# A nanobody on the strand face of acylphosphatase

The surface covered by this nanobody was a row of β-strands and adjoining loops on an acylphosphatase from Eubacteriales. It mixed aromatic rings and methionines with polar and charged side chains, including several glutamates.

Target sequence, possibly one domain of the protein: MIRKHLYVMGRVQGVGFRFFAQRQAAAFHLSGYVQNLDNGMVELEIQGEPEDIEKFLLAVSRGTTWIQPERIWQEDMPVTPESGFYRKG

Starting nanobody: EVQLQASGGGLVQPGGSLRLSCAASGIISRFNYISWYRQAPGKQREVVATILKPDETDYQDSVEGRFTISRDMAKNTVYLQMNSLKPEDTAVYFCNARDRGRGDELYWGQGTQVTVSS

Here is the predicted structure of the unmutated complex.
């Protein structure tokens, strides 16, 4: 079990990204949160098994027709007790 | 509690330059995300520059090419170099940081006034 802190940049606000992230987190059994920031970035923390996090990151980097991420910043962070994936803001 | 204090503002003519400093009461290396924002009277605040660890930067379109965000870990300080200043840049400038693990905690300090007028 690992946890990652992410900032996603690109065409990622107002295009259904947070709903997409919730669906992917549920599919890959991840906990954490997703939040829009005032500068157009999206902030996430994702926690789960390394293989599932890699699947999540691949899905996010591919995006959808409307979600066009250009850059994903990431850093490992300590795990914390958490069972859900929440949309903040 | 960590506080971020902005300084270095002043009155300058259009085309002039200023360098703002943001000093932290705690160690800035703990923050993955530090930004400068500004607020003019009667306007909503806007984020003008962001630095992500270690030194990835992002700028609002209106200031890109004119403003540079940087940090000095030894001095525990973040800077905003502002060149080619315009009257539209007149505002109170603040710095803030986002703590990881909660996503909804922000650290704010006092702002510094920048006035650009002929």
């Amino acid at each position: 079990m690992i946890r990652k802190h992410l900032y996603v940049m690109g065409r990622v606000q107002g295009v259904g990204f947070r709903f997409f992230a919730q669906r992917q987190a549920a599919a890959f059994h991840l906990s954490g949160y997703v939040q829009n920031l005032d500068n157009g970035m999206v902030e996430l923390e994702i926690q789960g098994e390394p293989e599932d996090i890699e699947k999540f990151l691949l899905a996010v980097s591919r995006g959808t027709t409307w979600i066009q991420p250009e850059r994903i910043w990431q850093e490992d962070m300590p795990v914390t007790p958490e069972s859900g994936f929440y949309r903040k803001g | 509690e960590v506080q971020l204090q902005a300084s270095g503002g002043g009155l300058v003519q259009p085309g002039g330059s200023l360098r703002l400093s943001c000093a932290a009461s705690g160690i800035i290396s703990r923050f993955n995300y530090i930004s400068w924002y500004r607020q003019a009277p009667g306007k909503q605040r806007e984020v003008v520059a962001t630095i992500l660890k270690p030194d990835e930067t992002d700028y609002q379109d209106s200031v890109e090419g004119r403003f540079t965000i940087s940090r000095d870990m030894a001095k525990n300080t973040v800077y905003l170099q502002m060149n080619s200043l315009k009257p539209e840049d007149t505002a109170v400038y603040f710095c803030n940081a986002r703590d990881r693990g909660r996503g909804d905690e922000l650290y704010w300090g006092q702002g510094t006034q920048v006035t650009v007028s002929s």

Residues are numbered sequentially along each chain, without an antibody numbering scheme. All structures and affinity changes here were computed, and none was measured. In each round, a script mutated the working design, the best nanobody so far, and the variant was compared with it.

## The strands around target W73 and E43

Round 1 made the CDR2 mutation K53→R, and predicted affinity fell sharply. The lysine had formed a salt bridge with target E75, while its backbone hydrogen-bonded to target W73. The variant could not be placed reliably on the target. Arginine kept the charge, so its larger, flatter head may have been the difficulty.

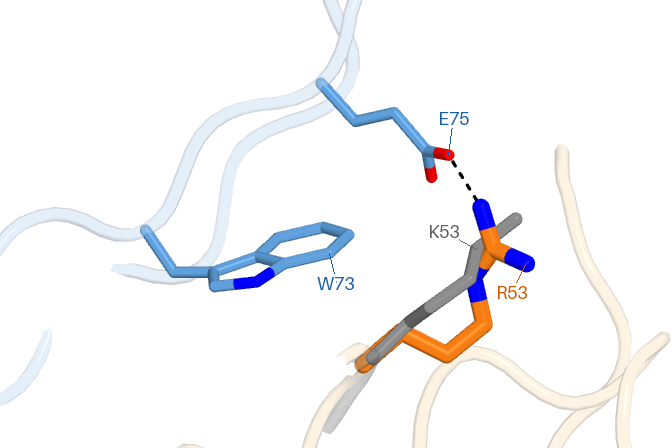
Binder K53→R beside target W73 and E75, with the old side chain gray, the new one orange and target residues blue. The close-ups each come from a single predicted structure, whose polar contacts are dashed; some don't hold up in repeat predictions, and the text doesn't count them.

With G103→S in CDR3, round 2 left predicted affinity essentially unchanged. The glycine had only grazed target Y33, Q35, E43 and K88, and serine made no lasting contact. Elsewhere, binder N32 exchanged its hydrogen bond to target E75 for one to Y7. The starting nanobody remained the working design.

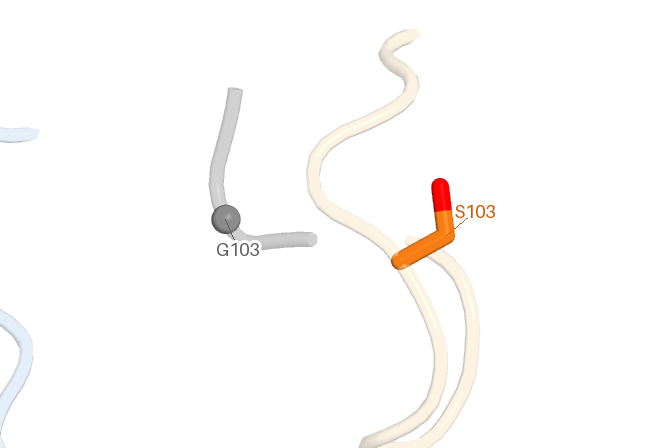
Binder G103→S, with the old binder laid onto the new pose and no target residue near enough to draw.

Round 3 combined N32→F in CDR1 with G101→H in CDR3, and predicted affinity dropped steeply. N32 had hydrogen-bonded to target H5 and E75 and rested against H5 and W73, while the G101 backbone had bonded to target E45. No dependable model of the complex emerged. Both mutations added bulk, but this round could not separate their effects.

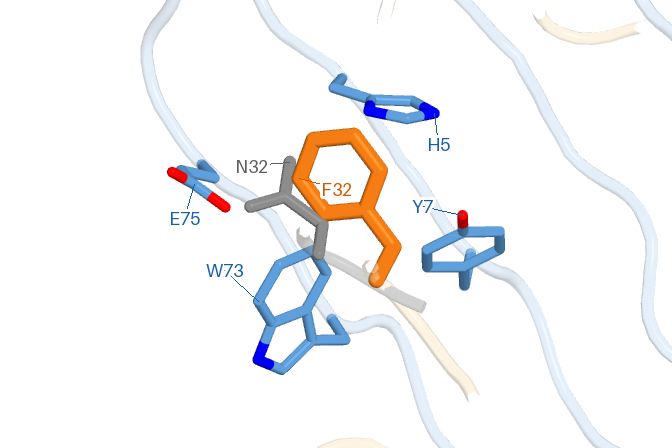
Binder N32→F with target H5, Y7, W73 and E75.

R98→K in CDR3, tried in round 4, held predicted affinity about level. Arginine had hydrogen-bonded to target Q35, lain against L37 and formed a salt bridge with E43. Lysine retained only the E43 interaction, suggesting that the other contacts were dispensable or compensated for. It was not carried forward.

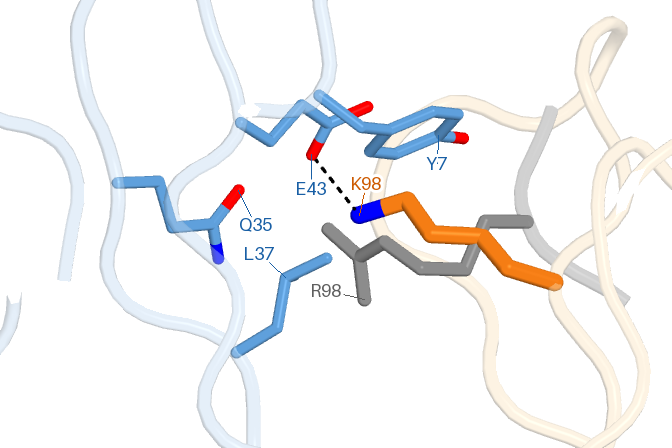
Binder R98→K with target Y7, Q35, L37 and E43.

Predicted affinity fell in round 5, which tested N32→F alone. A phenyl ring cannot reproduce the asparagine's hydrogen bonds to target H5 and E75, and the variant's placement was uncertain. The position appeared to suit a small polar group despite its aromatic neighbours. The steeper fall in round 3 suggested an added cost from G101→H.

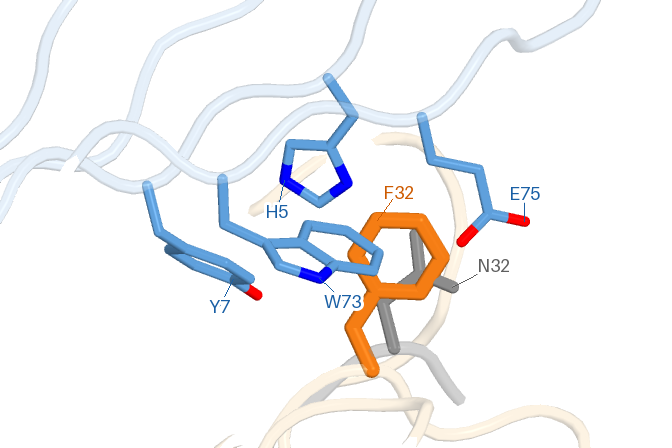
Binder N32→F, as a single mutation, with target H5, Y7, W73 and E75.

## The target's N39 loop and the binder's CDR3

Round 6 paired Y33→W in CDR1 with T50→R in CDR2, and predicted affinity fell a long way. Binder Y33 had lain against target Y7 and L37, and both it and T50 had hydrogen-bonded to target N39. The variant had no trustworthy pose. Larger side chains may have crowded this loop, though neither mutation could be blamed individually.

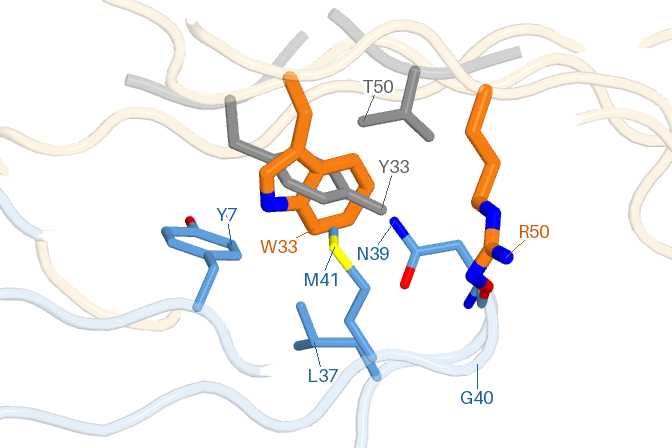
Binder Y33→W and T50→R with target Y7, L37, N39, G40 and M41.

A large fall in predicted affinity followed R100→I and G103→A in round 7. R100 had rested against target H5 and M77 and formed a salt bridge with E75, whereas G103 had been marginal to the interface. Losing the arginine's charge and reach was a plausible cause, but the mutations came together and the complex could not be modelled with confidence.

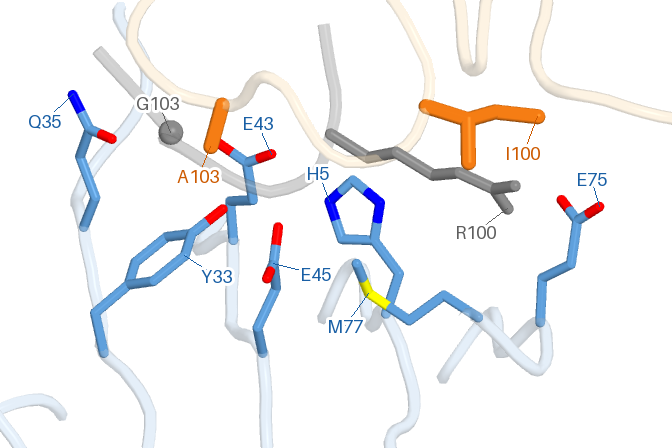
Binder R100→I and G103→A with target H5, Y33, Q35, E43, E45, E75 and M77.

In round 8, G103→T lowered predicted affinity. Like serine, threonine had no persistent target contact in place of the glycine's glancing ones. This time binder N32 also lost its packing against target W73. Since serine had been tolerated, threonine's branched side chain may have constrained the shape of CDR3.

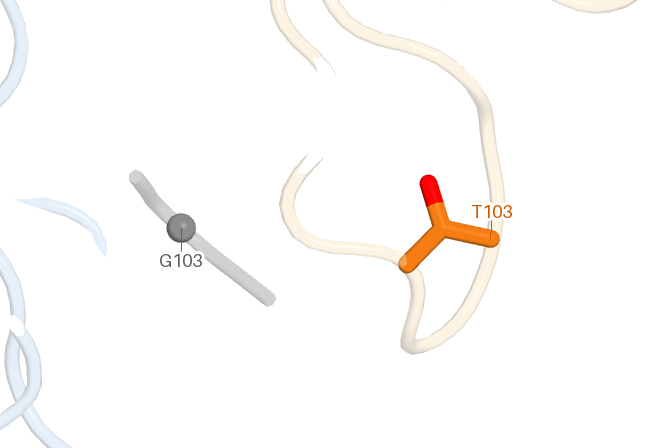
Binder G103→T, with the old binder laid onto the new pose and no target residue within drawing range.

Round 9 introduced R102→N and G103→Q, and predicted affinity declined. The backbone hydrogen bond from position 102 to target K88 disappeared, and glutamine only brushed target Q35 and K88. The salt bridge between binder framework R45 and target D38 was also lost. Either mutation could have caused these losses.

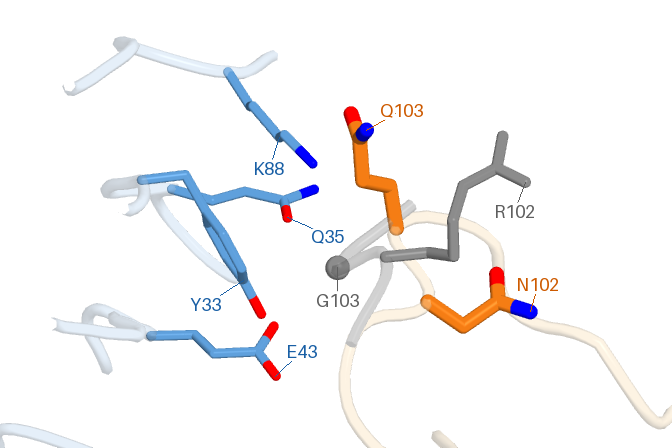
Binder R102→N and G103→Q with target Y33, Q35, E43 and K88.

T50→Y, alone in round 10, also brought predicted affinity down. Threonine had hydrogen-bonded to target N39, and the tyrosine variant gave no reliable arrangement. Tyrosine carries its hydroxyl much farther from the backbone. Together with round 6, this suggested that position 50 had little room for a long side chain.

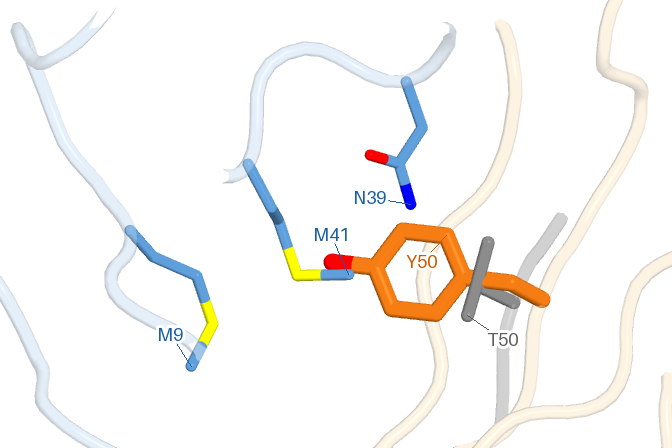
Binder T50→Y with target M9, N39 and M41.

## CDR2 and CDR3 across the strands

Round 11 joined K53→H to R98→L, and predicted affinity fell heavily. K53 had paired with target E75 and R98 with target E43. Leucine cannot form a salt bridge, and histidine is shorter than lysine and usually neutral. The pose was too uncertain to show which replacement mattered more.

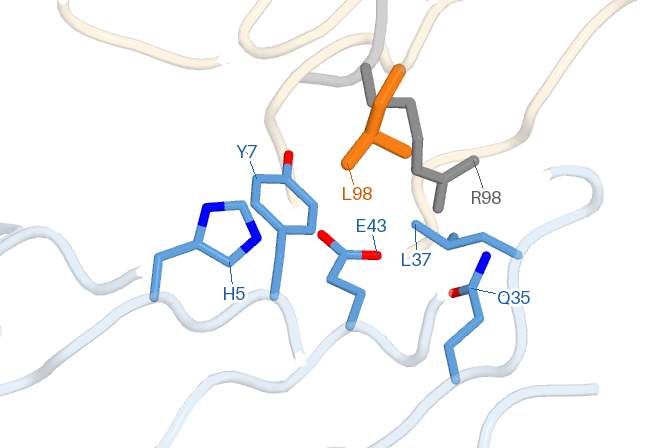
Binder R98→L with target H5, Y7, Q35, L37 and E43.

Round 12 brought D58→Y in CDR2 together with R98→Q, and predicted affinity rose. Aspartate had simply rested against target M41. Tyrosine lay against target M9 and hydrogen-bonded to E70 and the backbone of G10, using both its ring and its polar tip. Glutamine gave up the arginine's contacts with target Q35, L37 and E43 for a hydrogen bond to Y7, while binder N32 moved from target H5 and W73 toward Y7. The tyrosine offered an attractive explanation, but neither mutation was tested alone. Both entered the working design.

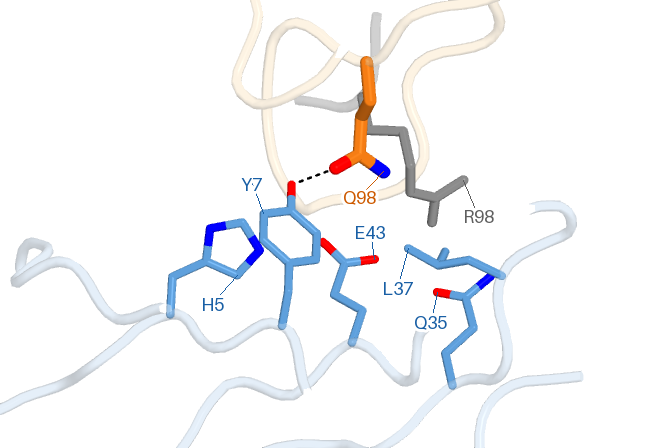
Binder R98→Q with target H5, Y7, Q35, L37 and E43.

On this background, R102→N raised predicted affinity in round 13. The arginine had now been forming a salt bridge with target E45, but close to the like charge of target R3. Asparagine made no sustained contact, so relief from repulsion may have outweighed the lost bridge. Binder N32 also gained contacts with target W73 and E75, and binder R100 a hydrogen bond to target H5. The mutation was kept. Its different fate in round 9 could have reflected either G103→Q or the earlier background.

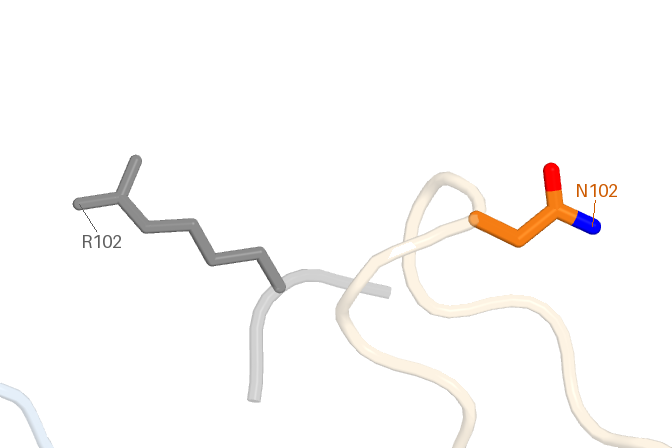
Binder R102→N, with the old binder laid onto the new pose and no target residue close enough to show.

Predicted affinity fell with Y58→H and L106→F in round 14. Histidine still touched target M9 but lacked the tyrosine's hydrogen bonds to E70 and the G10 backbone, presumably because it was shorter. Position 106 in CDR3 had no regular target contact with either side chain. The contacts pointed toward position 58, although an indirect effect of the phenylalanine remained possible.

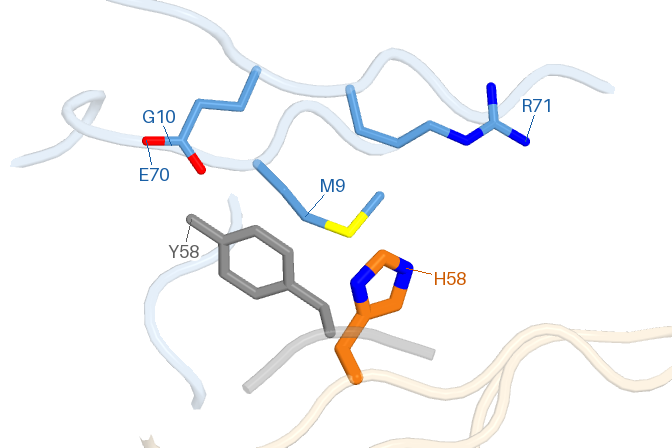
Binder Y58→H with target M9, G10, E70 and R71.

Round 15 coupled Y58→H with Q98→L, and the fall in predicted affinity was severe. In the working design, Q98 had hydrogen-bonded to target Y7 and E43, which leucine could not do, and the tyrosine's hydroxyl was removed as well. No credible pose was found. Both variants with leucine at 98 had fared very poorly, consistent with a need for polarity there, though each carried another mutation.

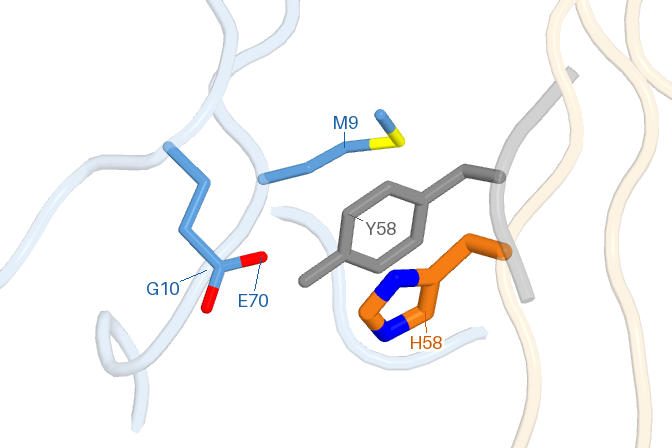
Binder Y58→H with target M9, G10 and E70.

In round 16, the CDR3 mutation E105→K increased predicted affinity and was carried forward. Neither side chain kept contact with the target, and binder N32 merely traded its hydrogen bond to target E75 for one to H5. The contacts did not explain the gain. Reversing the charge may have improved longer-range attraction to the target's glutamates.

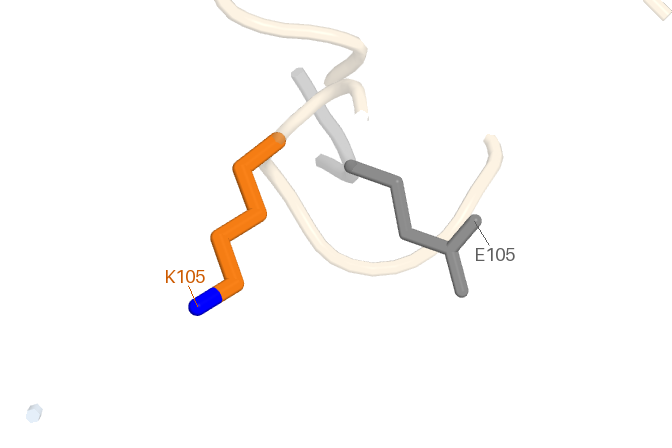
Binder E105→K, with no target residue near enough to be drawn.

## The whole interface

The best design came from round 16 and carried D58→Y, R98→Q, R102→N and E105→K. Its predicted affinity was far above that of the starting nanobody, and its interface was modelled with confidence.

Final nanobody: EVQLQASGGGLVQPGGSLRLSCAASGIISRFNYISWYRQAPGKQREVVATILKPDETYYQDSVEGRFTISRDMAKNTVYLQMNSLKPEDTAVYFCNAQDRGNGDKLYWGQGTQVTVSS

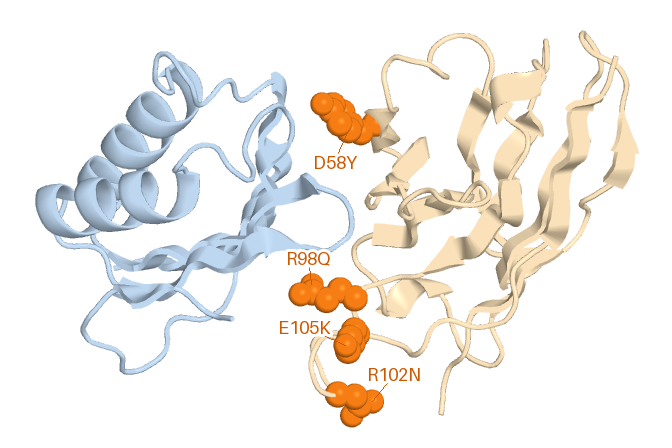
The whole final complex, with the target pale blue, the binder pale orange and the side chains that differ from the start as orange spheres.

The predictions favored a binder that covered the target's aromatic and methionine side chains while satisfying the polar groups among them. Binder Y33 and L52 supplied much of the cover, both lying against target Y7 and M41. A small polar residue suited binder position 32, where asparagine bonded to target H5 and Y7. Tyrosine at 58 combined packing against target M9 with hydrogen bonds to G10 and E70.

Charge was favored where it had a suitable partner. In the final model, binder E56 paired with target R71, and binder R100 with target E43 and E45. Position 98 accepted polar side chains, charged or neutral, with glutamine bonding to target E43. Lysine was preferred at 53, beside target W73, and at 105, outside the direct contacts.

The predictions argued against phenylalanine at binder position 32, long side chains at 50, arginine at 53 and threonine at 103. Less directly, they disfavored histidine at 58 and aliphatic residues at 98 or 100. At 102, they favored a neutral side chain over a positive charge close to target R3, even at the price of a salt bridge.